# Designing an antibody against malonate decarboxylase acyl carrier protein

The target is malonate decarboxylase acyl carrier protein from Neisseria sp. 3986.

Target sequence: MERFSFSMPAAGTARRHAAAGCVASGDLEILLEPAAGGCLHITVMSSVNGGRARWRALFERALSDRAVPAGRVEIHDFGATPGVVRLRLAQIFTEAGV

Starting antibody Fv, numbered sequentially along each chain: VH: QVQLVQSGAEVKKPGSSVKVSCKASGYTFTRYEYHWVRQAPGQGLEWIGYIDAQIGEIEYNQNFKDKATITADESTNTAYMELSSLRSEDTAFYFCARGDGFLLYWGQGTTVTVSS VL: DIQLTQSPSSLSASVGDRVTMSCKSSQSVTDFIGKADALAWYQQKPGKAPKLLIYWANRLQSGVPSRFSGSGSGTDFTLTISSLQPEDIATYYCHQFAEGNTFGGGTKLEIK

Co-folded model of the target and the binder:
């Protein structure tokens, strides 16, 4: 089990808690908790080895061209592909009212 | 209300050790990083290290790897820093701070005085 | 290790003056996920803990007077006080959190 954390500046606050994805091979479970403070914090717990650099690259591609809400995101990964990660991130922000 | 309350001033002899506490309140302890920063009298700020209470990651300034031991106790919402083999050069103010990378909330500081 | 060099080491100015001070890093402190610089500025008055002024290079912390601003990117950063007030007497530190953690040596600000 690998564990990583990332933080980045945020714009605005998520309006509500949200959850997306599922506990299944090739997917991830993602939770968002709103918080003040101008930052988005992402914690990853992955059942698959890939290293911090892999997750950094995924978030760089998925998040660098959009505003992200302030809050805390927890990712429990079960082997999600880059496309699934992008999908679940987009879902969680939409469901949180971003 | 977020607060970090540090243990009181310490006067120690060379060669001994000291453990400074930093008790957190007003938020979920395990969601943040806890940093330790030293300031010798009349000097600037020097980063010692941190513990990420959420993932258990600990990092030290290279200069403090053999001097400082940083721990956290989730059950008491307290971060600790222990300084070993104290020397007069370890006389300083020691601050804890809660970080999200940058250090928003600071403890009041703990004076450690090392004298023979 | 990323080194931070602050200049000047001390600075004297009059109330109402525009004050600037510099922080230069030995390598880029840019975080590409957020396209932001992992740099903060702190104010410290004698006998007190540091107080956060600016984070992510240019974001003003809540409760900090709007006369404070941060600018710069990559390796070169500036803290500006647009109209110096008597209560701004302090030492100012920059801090990078891109790779490890480093503080600059500080700029001591005094009123003429």
């Amino acid at each position: 089990m690998e564990r990583f954390s990332f933080s980045m500046p945020a714009a605005g606050t998520a309006r509500r808690h949200a959850a997306a994805g599922c506990v299944a091979s090739g997917d991830l479970e993602i939770l968002l908790e709103p918080a003040a403070g101008g930052c988005l914090h992402i914690t990853v717990m992955s059942s698959v080895n890939g290293g911090r650099a892999r997750w950094r690259a995924l978030f760089e591609r998925a998040l660098s061209d959009r505003a992200v809400p302030a809050g805390r995101v927890e990712i429990h990964d079960f082997g999600a592909t880059p496309g699934v990660v992008r999908l679940r991130l987009a879902q969680i922000f939409t469901e949180a009212g971003v | 209300q977020v607060q970090l309350v540090q243990s009181g001033a310490e006067v120690k002899k060379p060669g001994s050790s000291v453990k400074v506490s930093c008790k957190a309140s007003g938020y979920t302890f395990t969601r943040y990083e806890y940093h330790w920063v030293r300031q010798a009298p009349g000097q600037g700020l020097e980063w010692i290290g941190y513990i990420d209470a959420q993932i258990g990651e600990i990092e030290y300034n290279q200069n403090f790897k053999d001097k400082a031991t940083i721990t956290a106790d989730e059950s008491t919402n307290t971060a600790y820093m222990e300084l070993s083999s104290l020397r007069s050069e370890d006389t300083a103010f020691y601050f804890c701070a809660r970080g999200d990378g940058f250090l928003l909330y600071w403890g009041q500081g703990t004076t450690v005085t090392v004298s023979s | 290790d990323i080194q931070l060099t602050q200049s000047p080491s001390s600075l004297s100015a009059s109330v109402g003056d525009r004050v600037t001070m510099s922080c230069k890093s030995s390598q880029s402190v840019t975080d590409f996920i957020g396209k932001a610089d992992a740099l903060a500025w702190y104010q410290q008055k004698p006998g007190k803990a540091p107080k956060l002024l600016i984070y992510w290079a240019n974001r003003l912390q809540s409760g900090v007077p709007s006369r404070f601003s941060g600018s710069g990117s990559g390796t070169d950063f500036t803290l500006t006080i647009s109209s110096l007030q008597p209560e701004d007497i302090a030492t100012y530190y920059c801090h990078q959190f891109a790779e490890g953690n480093t503080f600059g040596g500080g700029t001591k600000l005094e009123i003429k």

Every structure and every effect on binding here is a computational prediction, not a measurement.

## 1. Light Lys35→Tyr

Does the light Lys35→Tyr variant weaken or strengthen the predicted association with the target?

Result: Weakens it. In the starting design, this CDR-L1 lysine rests against target Ser64 and forms a salt bridge with target Asp65. The variant has no reliable pose, so blaming the lost charge is only an inference. The starting design remains the current lead.

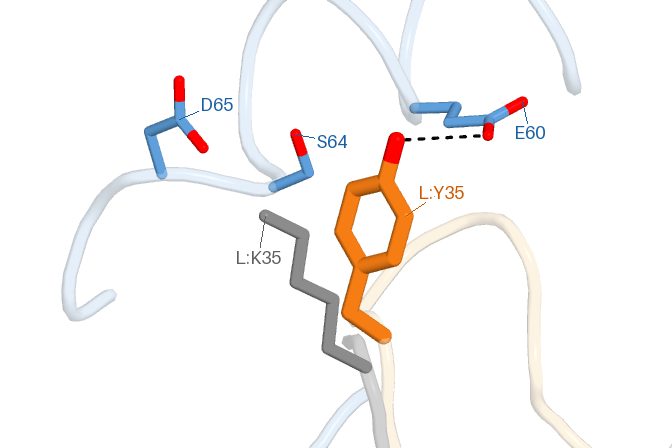
Light Lys35→Tyr, with the old side chain in gray, the new one in orange, and target Glu60, Ser64 and Asp65 in blue. Throughout, dashed lines are the polar contacts of just the one model drawn; some don't hold up in repeat predictions, and the text doesn't count them.

## 2. Heavy Gln54→Gly and light Lys35→Leu

In which direction do heavy Gln54→Gly and light Lys35→Leu push predicted binding?

Result: Downward. Glycine removes a CDR-H2 side chain that hydrogen-bonds to target Thr43 and Arg72, while leucine cannot form a salt bridge with target Asp65. Either loss could matter, but the variant cannot be placed with confidence. Neither replacement is kept.

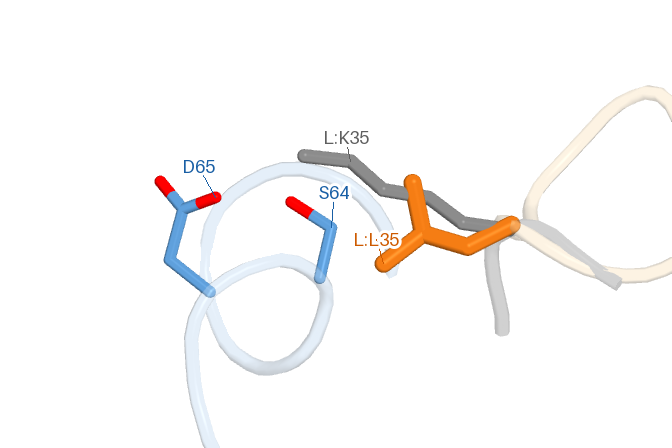
Light Lys35→Leu, laid onto the earlier design's pose, beside target Ser64 and Asp65.

## 3. Heavy Glu33→Gln and light Ile33→Val

Classify the effect of heavy Glu33→Gln with light Ile33→Val on computed affinity: enhancing, neutral, or detrimental?

Result: Enhancing. In CDR-H1, glutamate has no stable partner, whereas glutamine hydrogen-bonds to target Ser5 and lies against His41. In CDR-L1, isoleucine reaches target Phe6, Met8, Arg56, Phe59 and Glu60, and the smaller valine retains only Met8. The neutral amide may suit the target's strands, though the replacements cannot be credited separately. This variant becomes the current lead.

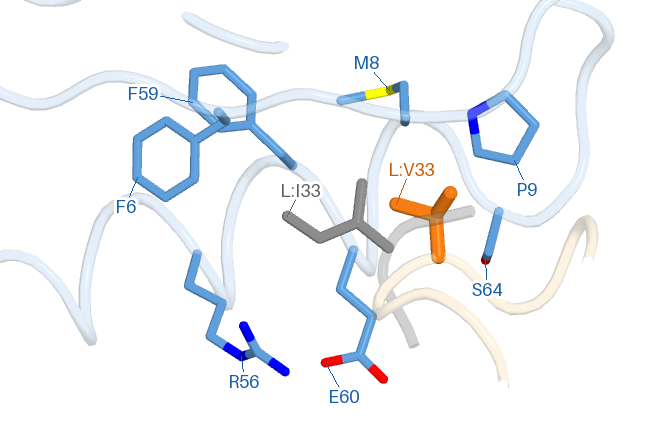
Light Ile33→Val among target Phe6, Met8, Arg56, Phe59 and Glu60.

## 4. Heavy Glu57→Met and light Phe32→Trp

Do heavy Glu57→Met and light Phe32→Trp strengthen predicted binding?

Result: No, modelled binding gets much weaker. The CDR-H2 glutamate hydrogen-bonds to the backbone and side chain of target Ser5 and pairs with Arg52; methionine only grazes target Arg3 and Ser5. In CDR-L1, tryptophan meets target Arg56 and Glu60 but gives up phenylalanine's contacts with Phe6, Met8 and Phe59. Both the polar and the hydrophobic losses may contribute, and the pair is dropped.

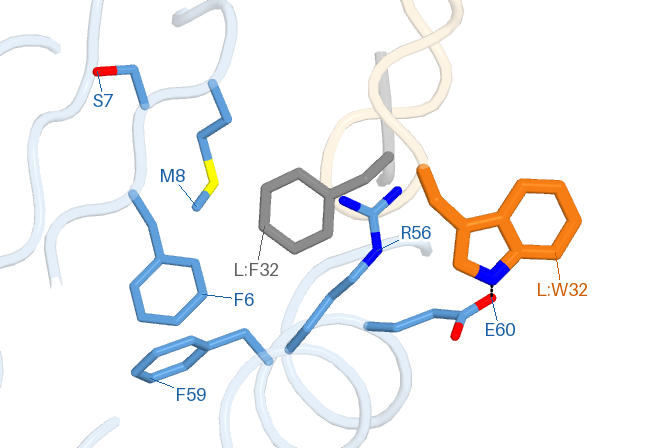
Light Phe32→Trp with target Phe6, Met8, Arg56, Phe59 and Glu60.

## 5. Heavy Gln33→Ala

Is heavy Gln33→Ala expected to weaken or strengthen the association?

Result: Weaken it. Alanine loses the hydrogen bond to target Ser5 and the packing against His41, and heavy Asp52 also loses its bond to that histidine. This lone replacement suggests that glutamine's reach and polar tip are useful, and glutamine stays.

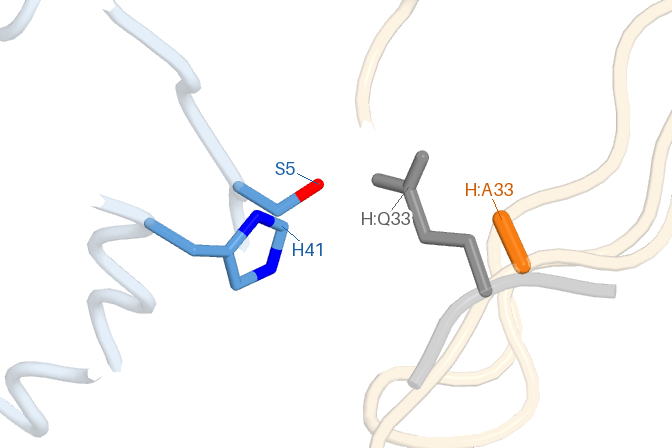
Heavy Gln33→Ala near target Ser5 and His41.

## 6. Heavy Asp100→Asn

In which direction does heavy Asp100→Asn push modelled binding?

Result: Upward. This CDR-H3 residue still leans on target His41, gives up a salt bridge with target Arg72, and now hydrogen-bonds through its own backbone to target Ser7. A neutral side chain of similar shape may cost less to pull out of water, or let the loop settle better. The variant becomes the current lead.

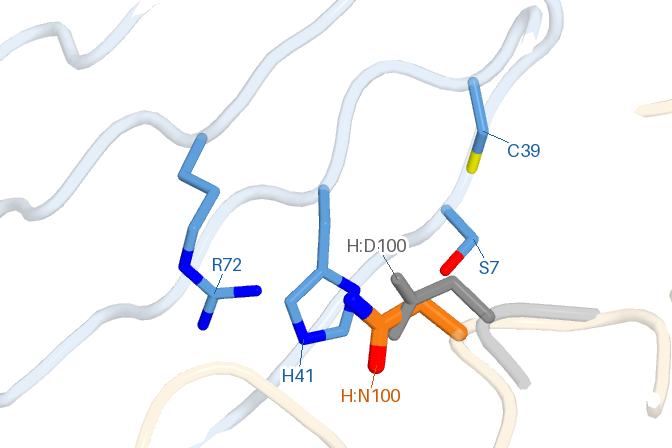
Heavy Asp100→Asn with target Ser7, Cys39, His41 and Arg72.

## 7. Heavy Arg31→His

Is heavy Arg31→His enhancing, neutral, or detrimental for predicted affinity?

Result: Roughly neutral. The CDR-H1 arginine forms a salt bridge with target Glu33 but sits near the like charge of target Arg72. Histidine forgoes the bridge and hydrogen-bonds to Arg72, so lost attraction and relieved repulsion plausibly cancel. The current lead keeps arginine.

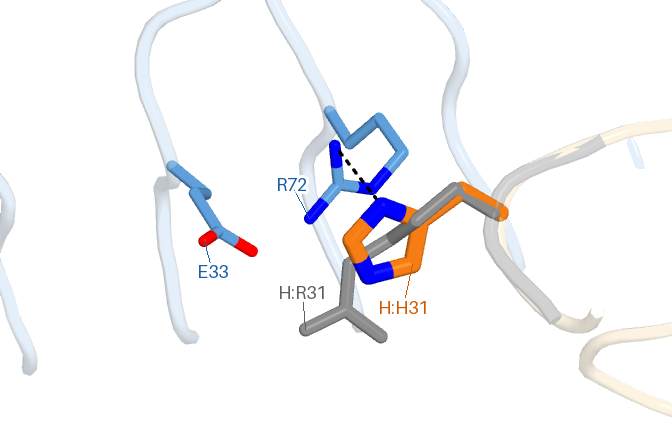
Heavy Arg31→His beside target Glu33 and Arg72.

## 8. Heavy Glu57→Arg

Does heavy Glu57→Arg strengthen computed binding?

Result: No, predicted binding gets far weaker. The hydrogen bonds from this position to target Ser5 disappear along with the salt bridge to Arg52, and the new arginine merely brushes target Arg3 and Phe4. The site appears to favor an acid, which also fits the earlier variant containing methionine. Glutamate stays.

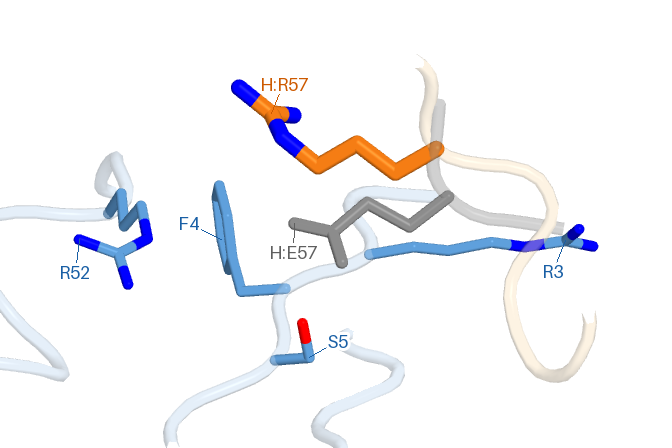
Heavy Glu57→Arg with target Arg3, Phe4, Ser5 and Arg52.

## 9. Light Arg59→Phe

Does the light Arg59→Phe variant weaken or strengthen the modelled association?

Result: Weakens it. The CDR-L2 arginine hydrogen-bonds to the target backbone at loop residues Ala10 and Gly38. Phenylalanine's ring cannot donate such bonds and finds no lasting contact, which probably explains the decline. Arginine is retained.

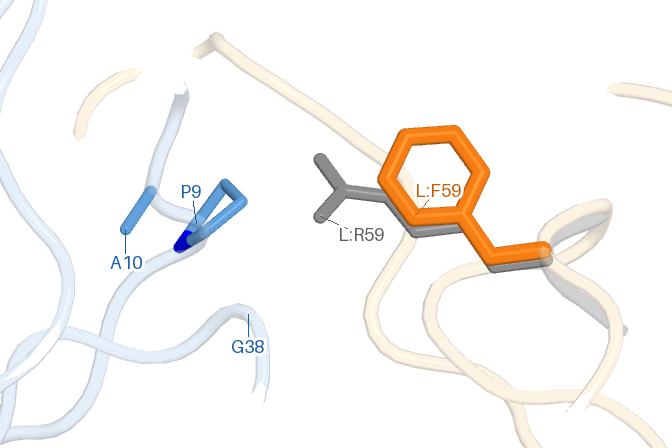
Light Arg59→Phe near target Pro9, Ala10 and Gly38.

## 10. Light Tyr55→Lys

Which way does light Tyr55→Lys push predicted binding?

Result: Sharply downward. Either residue at this framework position only skims target Gly37, although light Arg59 loses its bond to the backbone of target Gly38. The contacts do not explain so large a fall; perhaps tyrosine supports the neighboring loop. The current lead is unchanged.

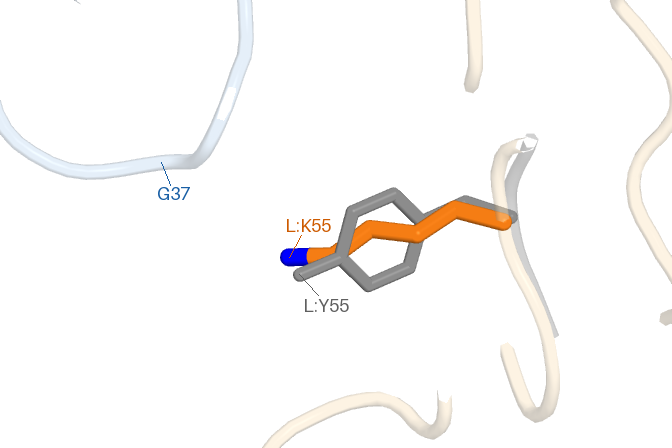
Light Tyr55→Lys beside target Gly37.

## 11. Light Ala36→Tyr

Classify the effect of light Ala36→Tyr on modelled affinity: enhancing, neutral, or detrimental?

Result: Strongly detrimental. Both residues sit against target Pro9 from CDR-L1. With tyrosine, however, packing is lost between light Asp31 and target Pro9, heavy Gln33 and target His41, and heavy Glu57 and target Ser5. The bulky ring may nudge the whole interface out of place. Alanine stays.

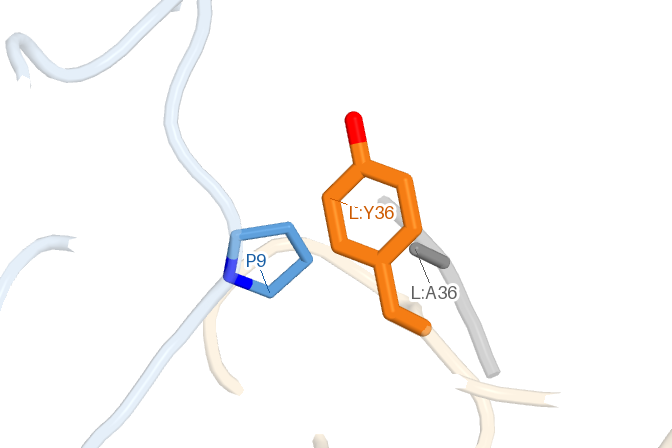
Light Ala36→Tyr beside target Pro9.

## 12. Heavy Ile55→Tyr and light Ala36→Ile

Do heavy Ile55→Tyr and light Ala36→Ile strengthen modelled binding?

Result: No, it is predicted to be much weaker. In the current lead, heavy Ile55 of CDR-H2 nestles among target Arg3, Phe4, Thr43 and Met45, and light Ala36 meets target Pro9. Both replacements add bulk, so crowding is plausible, but there is no trustworthy pose to check. Neither is carried forward.

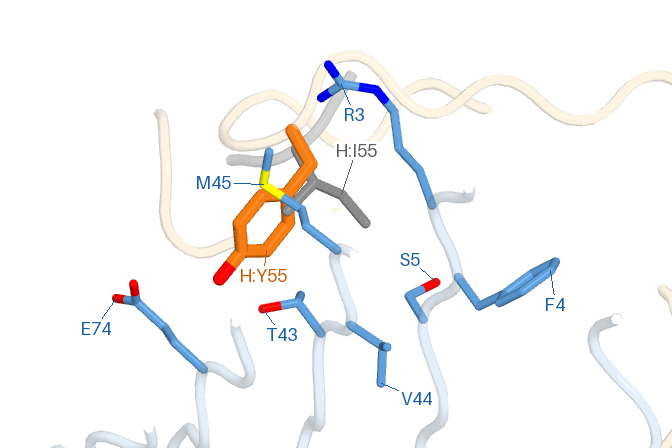
Heavy Ile55→Tyr, laid onto the earlier design's pose, with target Arg3, Phe4, Thr43 and Met45.

## 13. Heavy Asn100→Thr, light Arg59→Ile and light Glu99→Gly

Do heavy Asn100→Thr, light Arg59→Ile and light Glu99→Gly weaken or strengthen the predicted association?

Result: They weaken it. Threonine preserves the contacts with target Ser7 and His41. Isoleucine loses the bonds to target Ala10 and Gly38, and glycine removes a CDR-L3 salt bridge with target Arg56. The light-chain losses seem the likelier cause, though none is isolated here. The current lead stands.

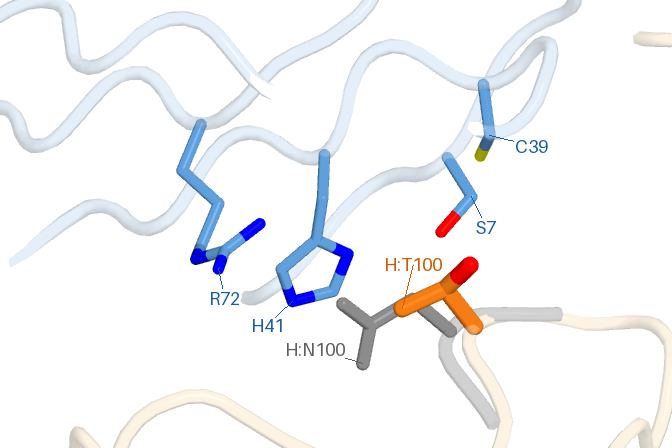
Heavy Asn100→Thr with target Ser7, Cys39, His41 and Arg72.

## 14. Heavy Arg31→His and light Asp31→Met

In which direction do heavy Arg31→His and light Asp31→Met push computed binding?

Result: Upward. Histidine again hydrogen-bonds to target Arg72. In CDR-L1, methionine touches target Pro9 as aspartate does, light Val33 gains target Leu63, and light Lys35 loses its bonds to the target backbone. Histidine alone makes little difference to the same lead, which points to methionine or the combination. A nonpolar side chain may be the better neighbor for proline's ring. Both enter the current lead.

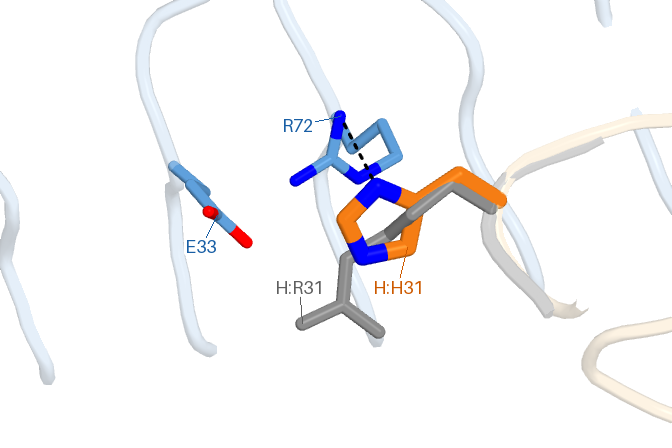
Heavy Arg31→His with target Glu33 and Arg72.

## 15. Heavy Tyr50→Ser and heavy Ile55→Leu

Is heavy Tyr50→Ser with heavy Ile55→Leu enhancing, neutral, or detrimental for predicted affinity?

Result: Strongly detrimental. In CDR-H2, serine loses tyrosine's glancing contact with target Ser5 and Arg52. Leucine keeps target Phe4, Thr43 and Met45 and adds Ser5, but both the packing and the backbone hydrogen bond to Arg3 go. The loop may depend on tyrosine's bulk, isoleucine's branching, or both. The pair is discarded.

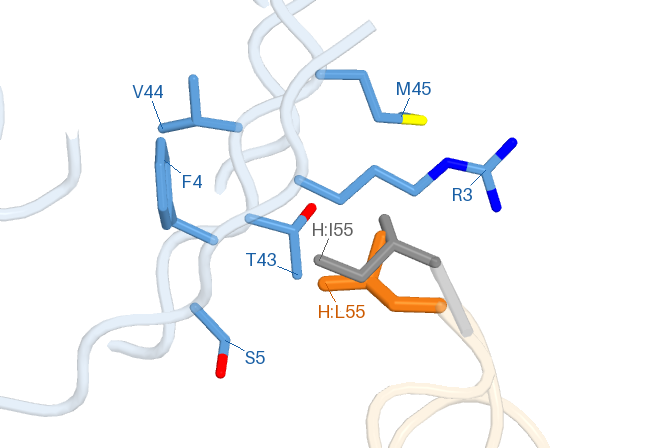
Heavy Ile55→Leu among target Arg3, Phe4, Ser5, Thr43 and Met45.

## 16. Heavy Glu59→Leu and light Phe32→Tyr

Do heavy Glu59→Leu and light Phe32→Tyr strengthen predicted binding?

Result: No, computed binding stays about the same. Leucine in CDR-H2, like glutamate, hardly reaches target Arg52. Tyrosine keeps target Glu60 but loses Phe6, Met8 and Arg56. New hydrogen bonds, from heavy Asp52 to target Ser5 and from the heavy Asn100 backbone to target Ser7, may compensate. Neither replacement is adopted.

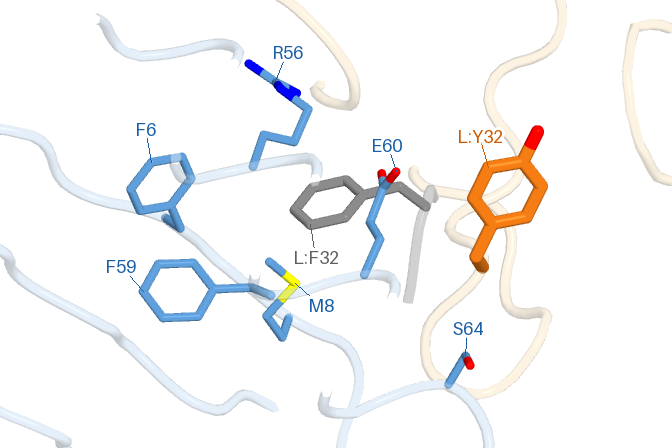
Light Phe32→Tyr with target Phe6, Met8, Arg56 and Glu60.

## 17. Heavy Gln54→Arg, light Thr30→Ser and light Ala98→Tyr

Do heavy Gln54→Arg, light Thr30→Ser and light Ala98→Tyr weaken or strengthen the modelled association?

Result: They strengthen it. Where glutamine touches target Thr43 and hydrogen-bonds to Glu74, arginine forms a salt bridge with that glutamate. In CDR-L3, tyrosine's backbone bonds to target Arg56, whereas alanine has no stable contact. Light position 30 holds no steady partner either way. The backbones of heavy Asn100 and Gly101 also gain bonds to target Ser7. Charge pairing and backbone bonding may both help, but no single replacement can claim the gain. All are kept.

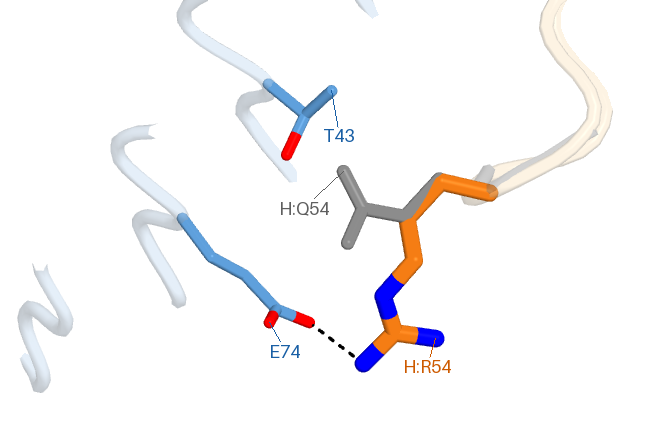
Heavy Gln54→Arg beside target Thr43 and Glu74.

## What does this target want from a binder?

Variant 17 is the best overall, with predicted binding far better than at the start. It carries heavy Arg31→His, Glu33→Gln, Gln54→Arg and Asp100→Asn, together with light Thr30→Ser, Asp31→Met, Ile33→Val and Ala98→Tyr.

Final sequence: VH: QVQLVQSGAEVKKPGSSVKVSCKASGYTFTHYQYHWVRQAPGQGLEWIGYIDARIGEIEYNQNFKDKATITADESTNTAYMELSSLRSEDTAFYFCARGNGFLLYWGQGTTVTVSS VL: DIQLTQSPSSLSASVGDRVTMSCKSSQSVSMFVGKADALAWYQQKPGKAPKLLIYWANRLQSGVPSRFSGSGSGTDFTLTISSLQPEDIATYYCHQFYEGNTFGGGTKLEIK

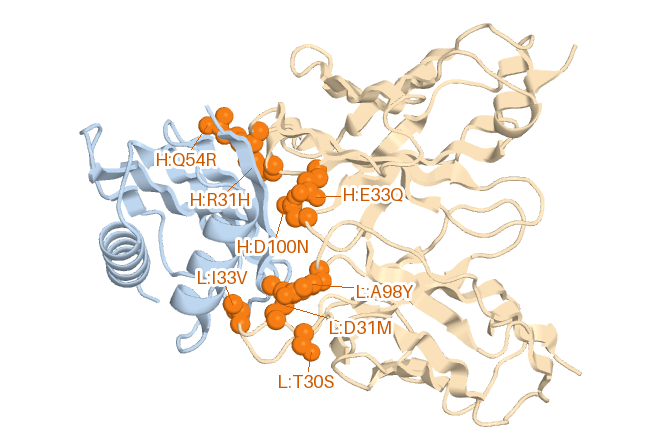
The final complex, with the target in pale blue, the binder in pale orange, and side chains that differ from the start as orange spheres.

Along the target's strands, the predictions favor an acid at heavy 57 for target Ser5 and the nearby helical Arg52, and neutral amides at heavy 33 and 100 beside target His41. With support only from combined replacements, they also favor isoleucine at heavy 55 against target Phe4 and Met45, and arginine at heavy 54 opposite target Glu74. Heavy 31 accepts histidine or arginine.

Around target Met8, Pro9 and the adjoining helix, they favor a nonpolar CDR-L1: a small residue at light 36 and, less certainly, light Met31, Phe32 and Val33. Light 59 appears to need a hydrogen-bond donor for the target's loop backbone, and light Tyr55 is worth keeping despite its slight contact.

The predictions argue against reversing the charge at heavy 57, trimming heavy 33 to alanine, enlarging light 36, or making light 59 hydrophobic. Replacing light Lys35 with tyrosine or leucine also looks unfavorable, though those poses are uncertain.